The target is the CRISPR system Cms protein Csm2 from Fervidobacterium.

Target sequence: MVSSFVQGNAGAGTNVAAEFEKVKELIANLQEDYNTLHEKARNIASNIQINSTKLRKFYNHVKKIEVSGLEEADVEKILKRELNKFLAVLLYDVGREERNQEQLKKLAEGMKKVVDVVKQKNGVEIKKAYNLFTDFFEALVAYHRYYEAINNSKSR

Starting minibinder sequence: MNFAKNLTEEEEEEFDEINDEFVEVLNALKQIYLRLKKMGMSKELQEAVRKAFLAVVDASEILAMELVS

Here is the predicted structure of the unmutated complex.
């Protein structure tokens, strides 16, 4: 078995897929290991070749939603619907992507696996899983913006 | 993967604006619902507002799903 942590040059998608698998595992088990979530977000962000504007657009469809005071069934419905919206927008953009489709597809595949785990949660657990996911995604956007800025300055 | 529409750049901006408006309406209805609930208003009124914000959630999802249907 090849370890998901084996370092190498960016083999097509293998490193990114392994990072997403760890994120999926943490969220599936409701593990509040934010250091590892952020480490995986950093690793994914450094290996994705899409612009930060597009990534921020995807994040805008997953914004943290205040559901305090709502009944459990309503929370479940709202969060699952928001995640469905996110996946639809992401898949639409994959289908339209001309230059970086393989990179965007890797992102979409990884995100779908994580989101599917969140959608399997119910009751209070889905709120916790959703928050873990949005914390991860926010970190991903932040690290991607940082790496994009560094790479642009290095082109000089 | 297939998608049902090829939006122009202008149409994509309009889609994003509509999504933002759905979020604003949803948040407003949720706040109204929670305030009416805290005030102890009738269950009929509370349920009517609850159905409204859940319908907004459903409409917003349908809009997004039409991109990939």
């Amino acid at each position: 078995m090849v370890s998901s942590f084996v370092q190498g040059n960016a083999g097509a998608g293998t490193n990114v897929a392994a990072e997403f698998e760890k994120v999926k595992e943490l969220i599936a088990n409701l593990q509040e290991d934010y250091n590892t979530l952020h480490e995986k977000a950093r690793n994914i962000a450094s290996n994705i070749q899409i612009n930060s504007t597009k990534l921020r657009k995807f994040y805008n469809h997953v914004k943290k939603i205040e559901v305090s005071g709502l009944e459990e069934a309503d929370v479940e419905k709202i969060l699952k619907r928001e995640l469905n919206k996110f996946l639809a927008v992401l898949l639409y953009d994959v289908g339209r992507e001309e230059r970086n489709q393989e990179q965007l597809k890797k992102l979409a595949e990884g995100m779908k696996k994580v989101v599917d785990v969140v959608k399997q949660k119910n009751g209070v657990e889905i709120k916790k899983a959703y928050n873990l996911f949005t914390d991860f995604f926010e970190a991903l956007v932040a690290y991607h913006r940082y790496y994009e800025a560094i790479n642009n300055s290095k082109s000089r | 993967m297939n998608f049902a529409k090829n939006l122009t750049e202008e149409e994509e901006e309009e889609f994003d604006e509509i999504n933002d408006e759905f979020v604003e309406v949803l948040n407003a209805l949720k706040q109204i619902y929670l305030r009416l609930k805290k005030m102890g208003m009738s269950k009929e009124l509370q349920e009517a507002v609850r159905k409204a914000f859940l319908a907004v959630v459903d409409a917003s999802e349908i809009l997004a799903m039409e991109l990939v249907s």

All structures and effects on binding described here are computed predictions, not measurements.

## Round 1: A28V+I32L+L67I

In the starting design, the first baseline, binder Leu67 rested against target Tyr92, while the binder's Ala28 and Ile32 had no lasting contact with the target. The modelled interaction got weaker. Ile67 still reached Tyr92 and the other two positions stayed off the interface, but binder Glu12 lost its hydrogen bond to Tyr92 and the binder's N-terminal loop lost some packing. The contacts do not reveal which replacement was responsible.

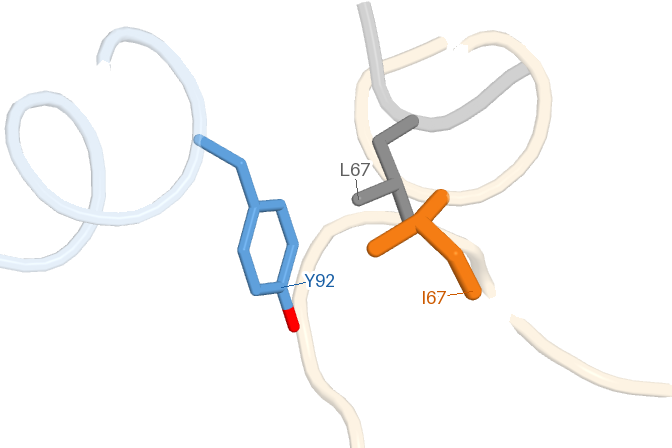
L67I beside target Tyr92, with the old side chain in gray, the new one in orange and the target in blue. The close-ups each come from a single predicted structure, whose polar contacts are dashed; a bond that most other predictions lack is treated as absent in the text.

## Round 2: F15E+L67E

Glutamate replaced binder Phe15 and Leu67, which lay against target Val89 and Tyr92, respectively. The predicted interaction became far weaker, and the binder could not be placed reliably. Burying negative charges against these largely nonpolar side chains was probably costly.

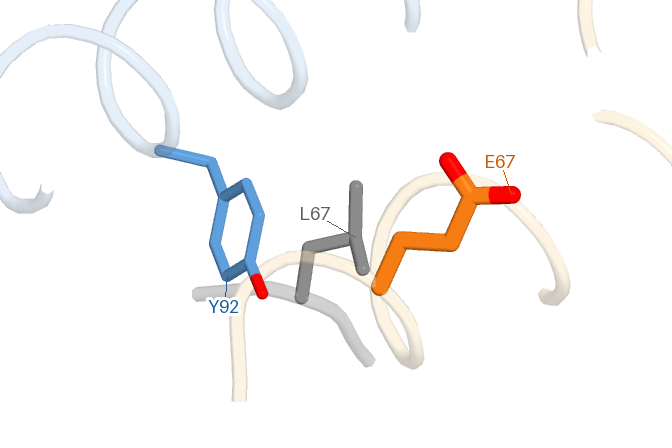
L67E next to target Tyr92.

## Round 3: L34W+R50L

Binder Leu34 touched Gly69 and Leu70 in a target loop, and binder Arg50 formed a salt bridge with target Asp74. Replacing both weakened the modelled interaction greatly. No dependable binding arrangement emerged. Tryptophan may have crowded the loop, and leucine could not supply the charge that paired with Asp74.

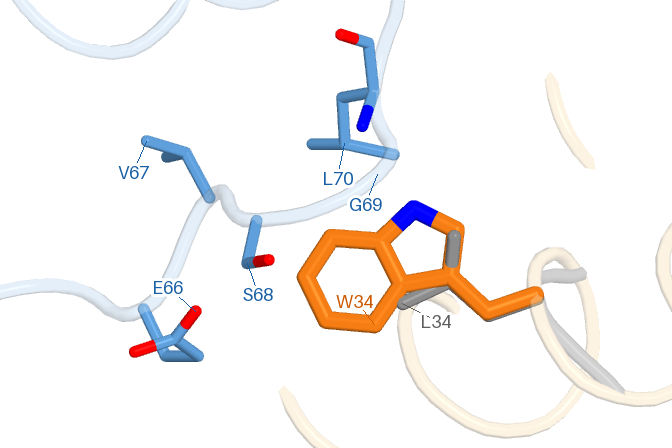
L34W overlaid on the baseline pose, with target residues Glu66 to Leu70.

## Round 4: M1K+L7A+L34E

Three hydrophobic binder residues changed: Met1, which touched target Leu91 and Val94; Leu7, which met target Tyr92 through packing and a backbone hydrogen bond; and Leu34, beside target Gly69 and Leu70. The result was a much weaker modelled interaction, with the binder's position uncertain. Removing nonpolar contact at both ends of the interface is a plausible cause.

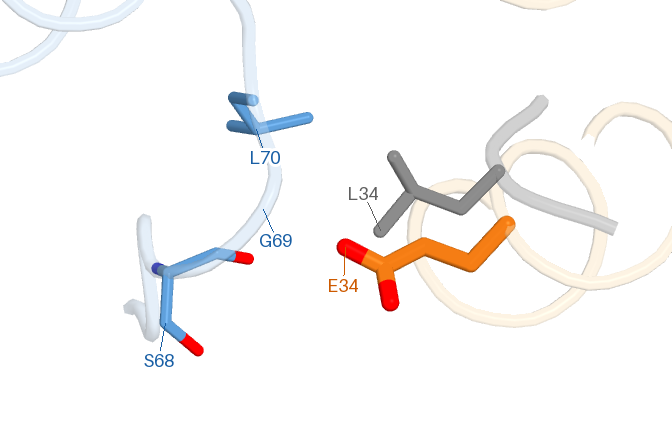
L34E with target Ser68, Gly69 and Leu70.

## Round 5: K30F+D58G

Binder Lys30 hydrogen-bonded to the backbone of target Glu66 and leaned on Leu70, while binder Asp58 paired with target Lys77 and Arg81. Predicted binding fell sharply, leaving no trustworthy complex to inspect. Neither new residue has a side chain capable of those polar contacts, and glycine may also have destabilized the binder's second helix.

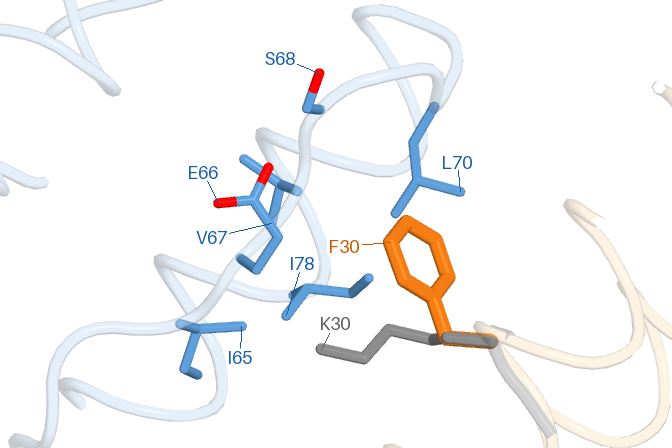
K30F superimposed on the baseline pose, near target Ile65 to Ser68, Leu70 and Ile78.

## Round 6: N6I+F15Y+K30H

Binder Asn6 only grazed target Tyr92 and Arg96, Phe15 sat against target Val89, and Lys30 held target Glu66 and Leu70. The modelled interaction weakened. His30 hydrogen-bonded to the target backbone at Glu66 and Ser68, but Ile6 and Tyr15 found no stable partners, and the binder's Met1 and Phe3 lost packing. Losses near the binder's N-terminus may have outweighed the gains at the target loop.

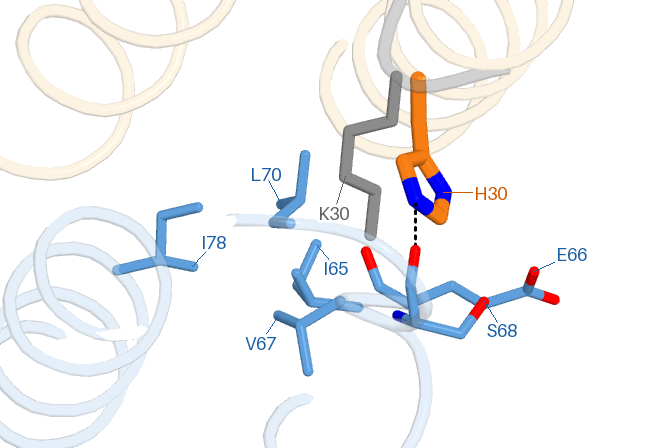
K30H among target Ile65 to Ser68, Leu70 and Ile78.

## Round 7: A4V+D16L

Ala4, in the binder's N-terminal loop, had no consistent target contact, and Asp16, in its first helix, formed a salt bridge with target Lys57. The modelled interaction got stronger, and this variant became the baseline.

Val4 settled against target Tyr92, Gly95 and Arg96, while Leu16 packed against target Lys57 and Phe58. Binder Asn6 and the backbone of Leu7 gained hydrogen bonds to Arg96, although binder Met1 and Phe3 lost contacts. The added nonpolar packing probably more than repaid the lost salt bridge, since charge pairs exposed to water often contribute little.

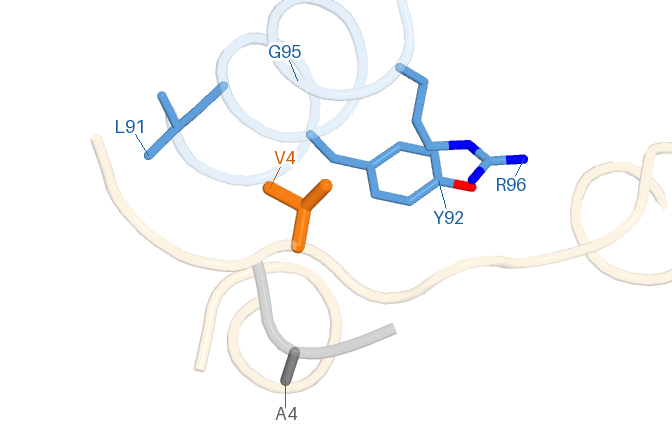
A4V with target Leu91, Tyr92, Gly95 and Arg96, the old binder overlaid on the new pose.

## Round 8: N19H+D58Q

In the new baseline, binder Asn19 brushed target His61 and Lys85, and binder Asp58 paired with target Arg81. The predicted interaction was essentially unchanged, so the baseline stayed. His19 packed against both of its neighbors and hydrogen-bonded to Lys85, while Gln58 touched Arg81 without the charge pairing. A gain and a loss may have cancelled.

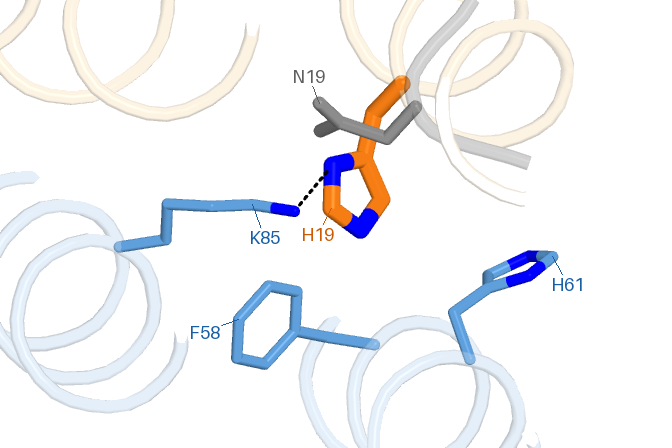
N19H with target Phe58, His61 and Lys85.

## Round 9: N19H+L26A+D58Q

The same two replacements were joined by one at binder Leu26, which made only glancing contact with target Ile65. Together they strengthened the modelled interaction, and all three entered the baseline.

His19 and Gln58 behaved as before, and Ala26 still only skimmed Ile65. Elsewhere, binder Leu16 reached target His61, Asn27 bonded to the backbone of target Glu66, and Phe53 met target Ile65, while some contacts lapsed, including that of binder Phe15 with target Val89. Comparison with round 8 points to L26A, at least in this combination. A smaller side chain may have let the helices seat better.

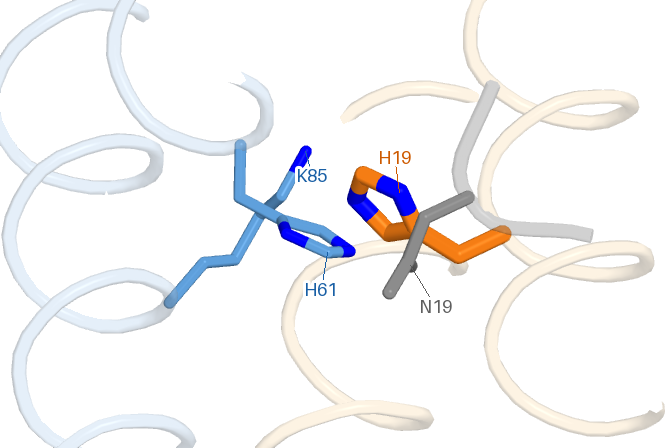
N19H beside target His61 and Lys85.

## Round 10: R50F+L67P

Both replacements fell in the binder's second helix, where Arg50 paired with target Asp74 and Leu67 lay against target Val89 and Tyr92. The modelled interaction was far weaker, with no reliable placement. Phenylalanine cannot form the salt bridge and proline tends to disrupt helices, so either could have contributed.

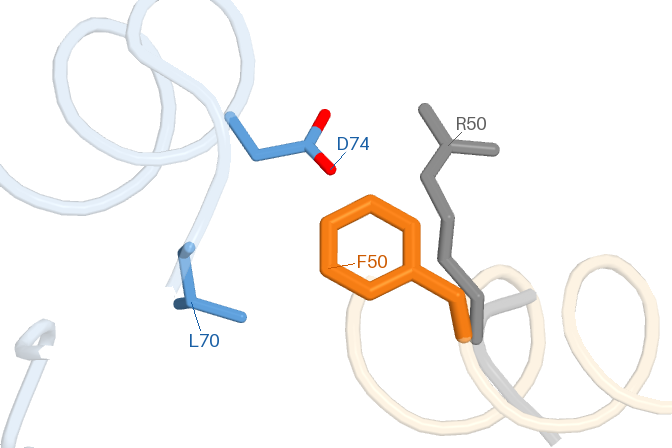
R50F overlaid on the baseline pose, with target Leu70 and Asp74.

## Round 11: K30R+M65L

Binder Lys30 touched target Glu66 and Leu70 and bonded to the Glu66 backbone, whereas binder Met65 scarcely reached target Asn84 and Ala88. A stronger modelled interaction followed, and both replacements were carried forward.

Arg30 formed a salt bridge with Glu66 and hydrogen-bonded to the backbone and side chain of target Ser68, while staying against Leu70. Binder Tyr33 also gained a hydrogen bond to target Glu71. Leu65 remained peripheral, so arginine's broad, charged tip is the likelier explanation, though it was not tested alone.

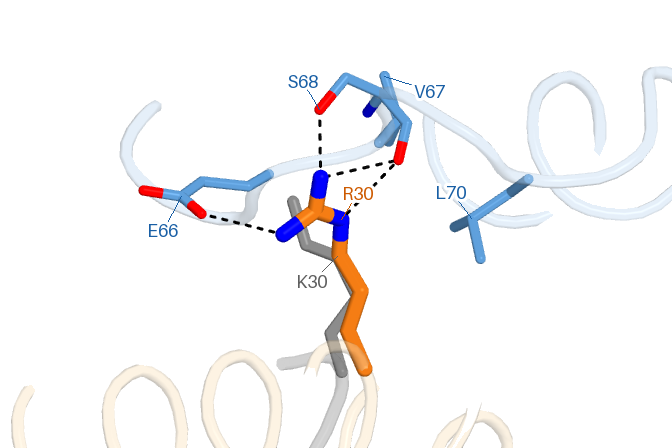
K30R with target Glu66, Val67, Ser68 and Leu70.

## Round 12: E12K+L65F

Binder Glu12 paired with target Lys54, lay against Phe58 and Tyr92, and hydrogen-bonded to the latter. Binder Leu65 was at the fringe of target Asn84 and Ala88. The predicted interaction weakened greatly. Lys12 found a salt bridge with target Asp93, and Phe65 packed against Asn84 and Ala88, but Glu12's contacts were gone and binder Val4, Leu7 and Phe15 lost packing. The charge reversal probably unsettled this end of the interface.

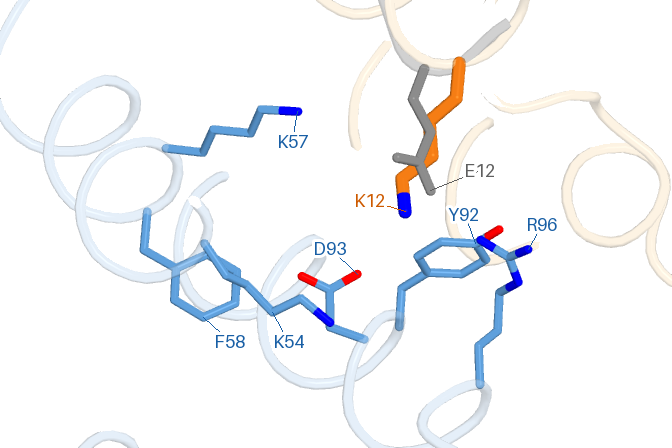
E12K among target Lys54, Lys57, Phe58, Tyr92, Asp93 and Arg96.

## Round 13: K5H+R30N+L67I

Binder Lys5 lightly touched target Tyr92 and Arg96, Arg30 engaged target Glu66, Ser68 and Leu70, and Leu67 covered target Val89 and Tyr92. This combination made the modelled interaction much weaker, and its geometry was uncertain. Short, neutral asparagine cannot reproduce arginine's salt bridge, and beta-branched isoleucine may suit the helix less well than leucine.

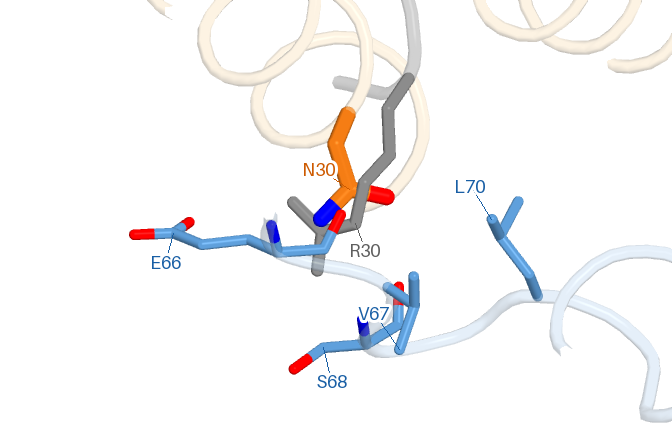
R30N with target Glu66, Val67, Ser68 and Leu70.

## Round 14: L34N+L54F+S60D

Binder Leu34 contacted target Gly69, Leu54 rested on target Asp74 and Ile78, and Ser60 hydrogen-bonded to target Lys85. The modelled interaction came out weaker.

Asn34 bonded to the backbone of target Ser68, Phe54 added contact with target Lys77, and Asp60 formed a salt bridge with Lys85. However, Asp60 also sat near the like-charged target Glu82, binder His19 lost its bond to Lys85, and binder Glu12 parted from target Lys54. The new contacts may have cost more than they supplied.

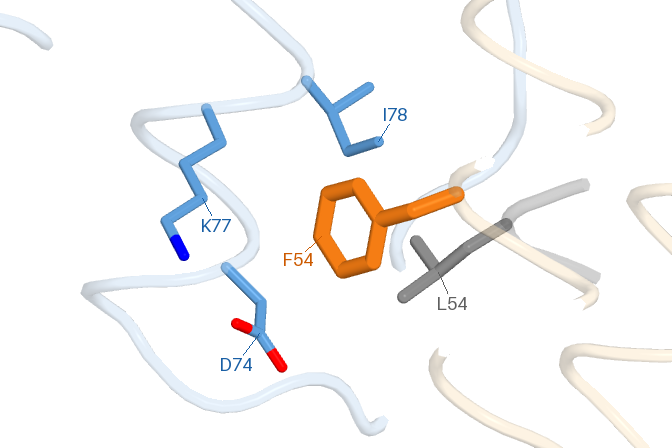
L54F with target Asp74, Lys77 and Ile78.

## Round 15: F53W+L67I

Binder Phe53 nestled against target Leu70 and Ile78, and Leu67 against target Val89 and Tyr92. Predicted binding dropped steeply, and no convincing complex formed. Tryptophan may be too bulky here, although L67I also appeared in the weaker predictions of rounds 1 and 13.

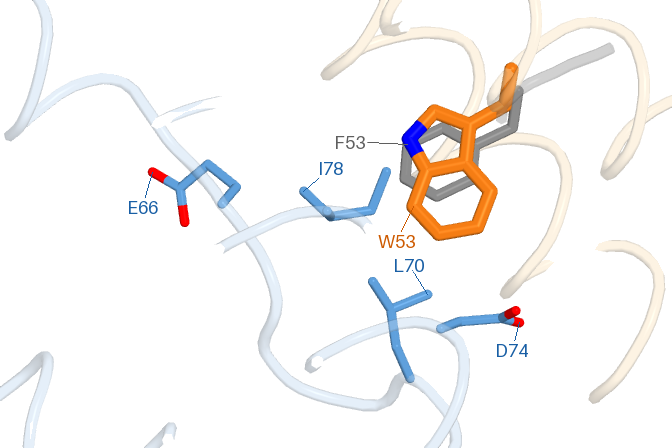
F53W with target Glu66, Leu70, Asp74 and Ile78.

## Round 16: K5R+R30N+V68T

Binder Lys5 skirted target Tyr92 and Arg96, Arg30 held the target loop, and Val68 touched target Ala88, Leu91 and Tyr92. The modelled interaction became much weaker. Asn30 kept a bond to the backbone of target Ser68 but lost the salt bridge to Glu66 and the contact with Leu70. Thr68 no longer reached Leu91, and binder Arg5 had no steady partner. Binder Val4 and Asn6 also lost contacts, suggesting that both ends of the interface had loosened.

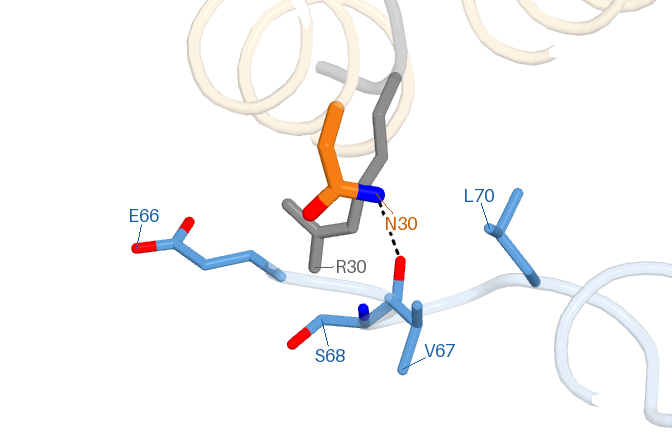
R30N beside target Glu66 to Ser68 and Leu70.

## Round 17: N6Y+R50Y+F53M

Binder Asn6 hydrogen-bonded to target Arg96, Arg50 paired with target Asp74 near the like-charged Lys77, and Phe53 lay on target Leu70 and Ile78. The outcome was a far weaker modelled interaction.

Tyr6 packed against target Tyr92, Gly95 and Arg96, and Tyr50 hydrogen-bonded to Asp74 and the backbone of target Glu71. Yet the salt bridge was gone, Met53 missed Ile78, and binder Val4 and Leu7 lost their packing against Tyr92. The tyrosines apparently could not make up for these losses.

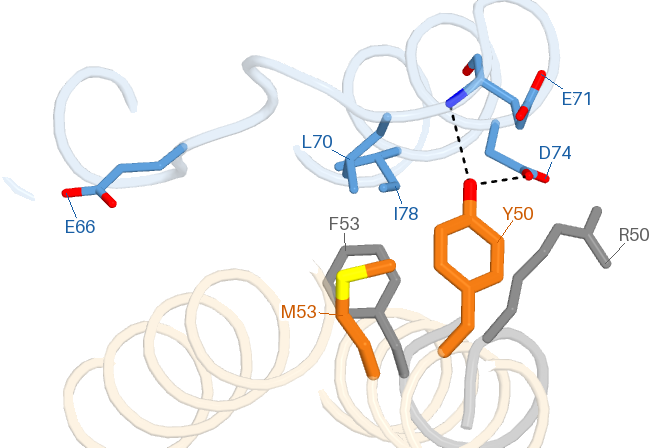
R50Y+F53M with target Glu66, Leu70, Glu71, Asp74 and Ile78.

## The final design and what the predictions favor

The best design was the baseline from round 11, carrying A4V+D16L+N19H+L26A+K30R+D58Q+M65L. Its modelled interaction was far stronger than the starting design's, and its interface was predicted with confidence.

Final sequence: MNFVKNLTEEEEEEFLEIHDEFVEVANALRQIYLRLKKMGMSKELQEAVRKAFLAVVQASEILALELVS

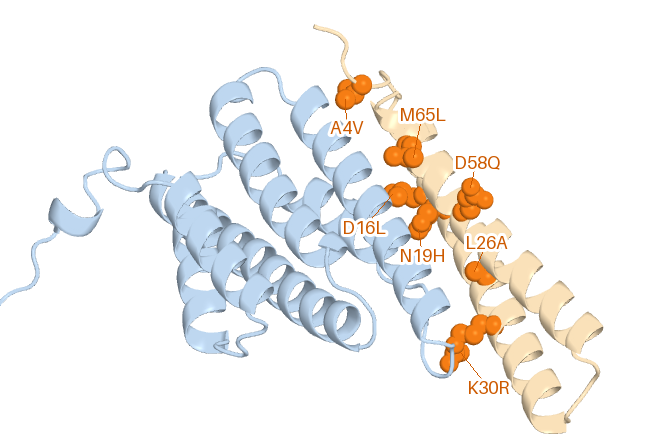
The final complex, with the target in pale blue, the binder in pale orange and side chains that differ from the start as orange spheres.

Around target Phe58 and Tyr92, the predictions favor nonpolar binder side chains: Val4, Leu7, Phe15, Leu16, Leu67 and Val68, supported by an acidic Glu12 facing target Lys54. A second hydrophobic patch, target Ile65, Leu70 and Ile78, is covered by binder Tyr33, Phe53, Leu54 and Val57, with a small residue favored at binder position 26.

At the target's Glu66 and Ser68, they favor a long, positive hydrogen-bond donor at binder position 30, with arginine present in the best combination. Binder Lys37, Arg50 and Glu61 complement the charges of target Glu71, Asp74 and Arg81, while binder His19 and Ser60 offer hydrogen bonds to target Lys85.

Because replacements came in groups, the cautions are inferences. The predictions disfavor charges on the nonpolar patches, reversing the charge at binder position 12, removing it at 30 or 50, tryptophan at 34 or 53, and glycine or proline in the second helix. Extra contacts alone were not enough: several variants gained them while losing established ones, and their predicted binding was weaker.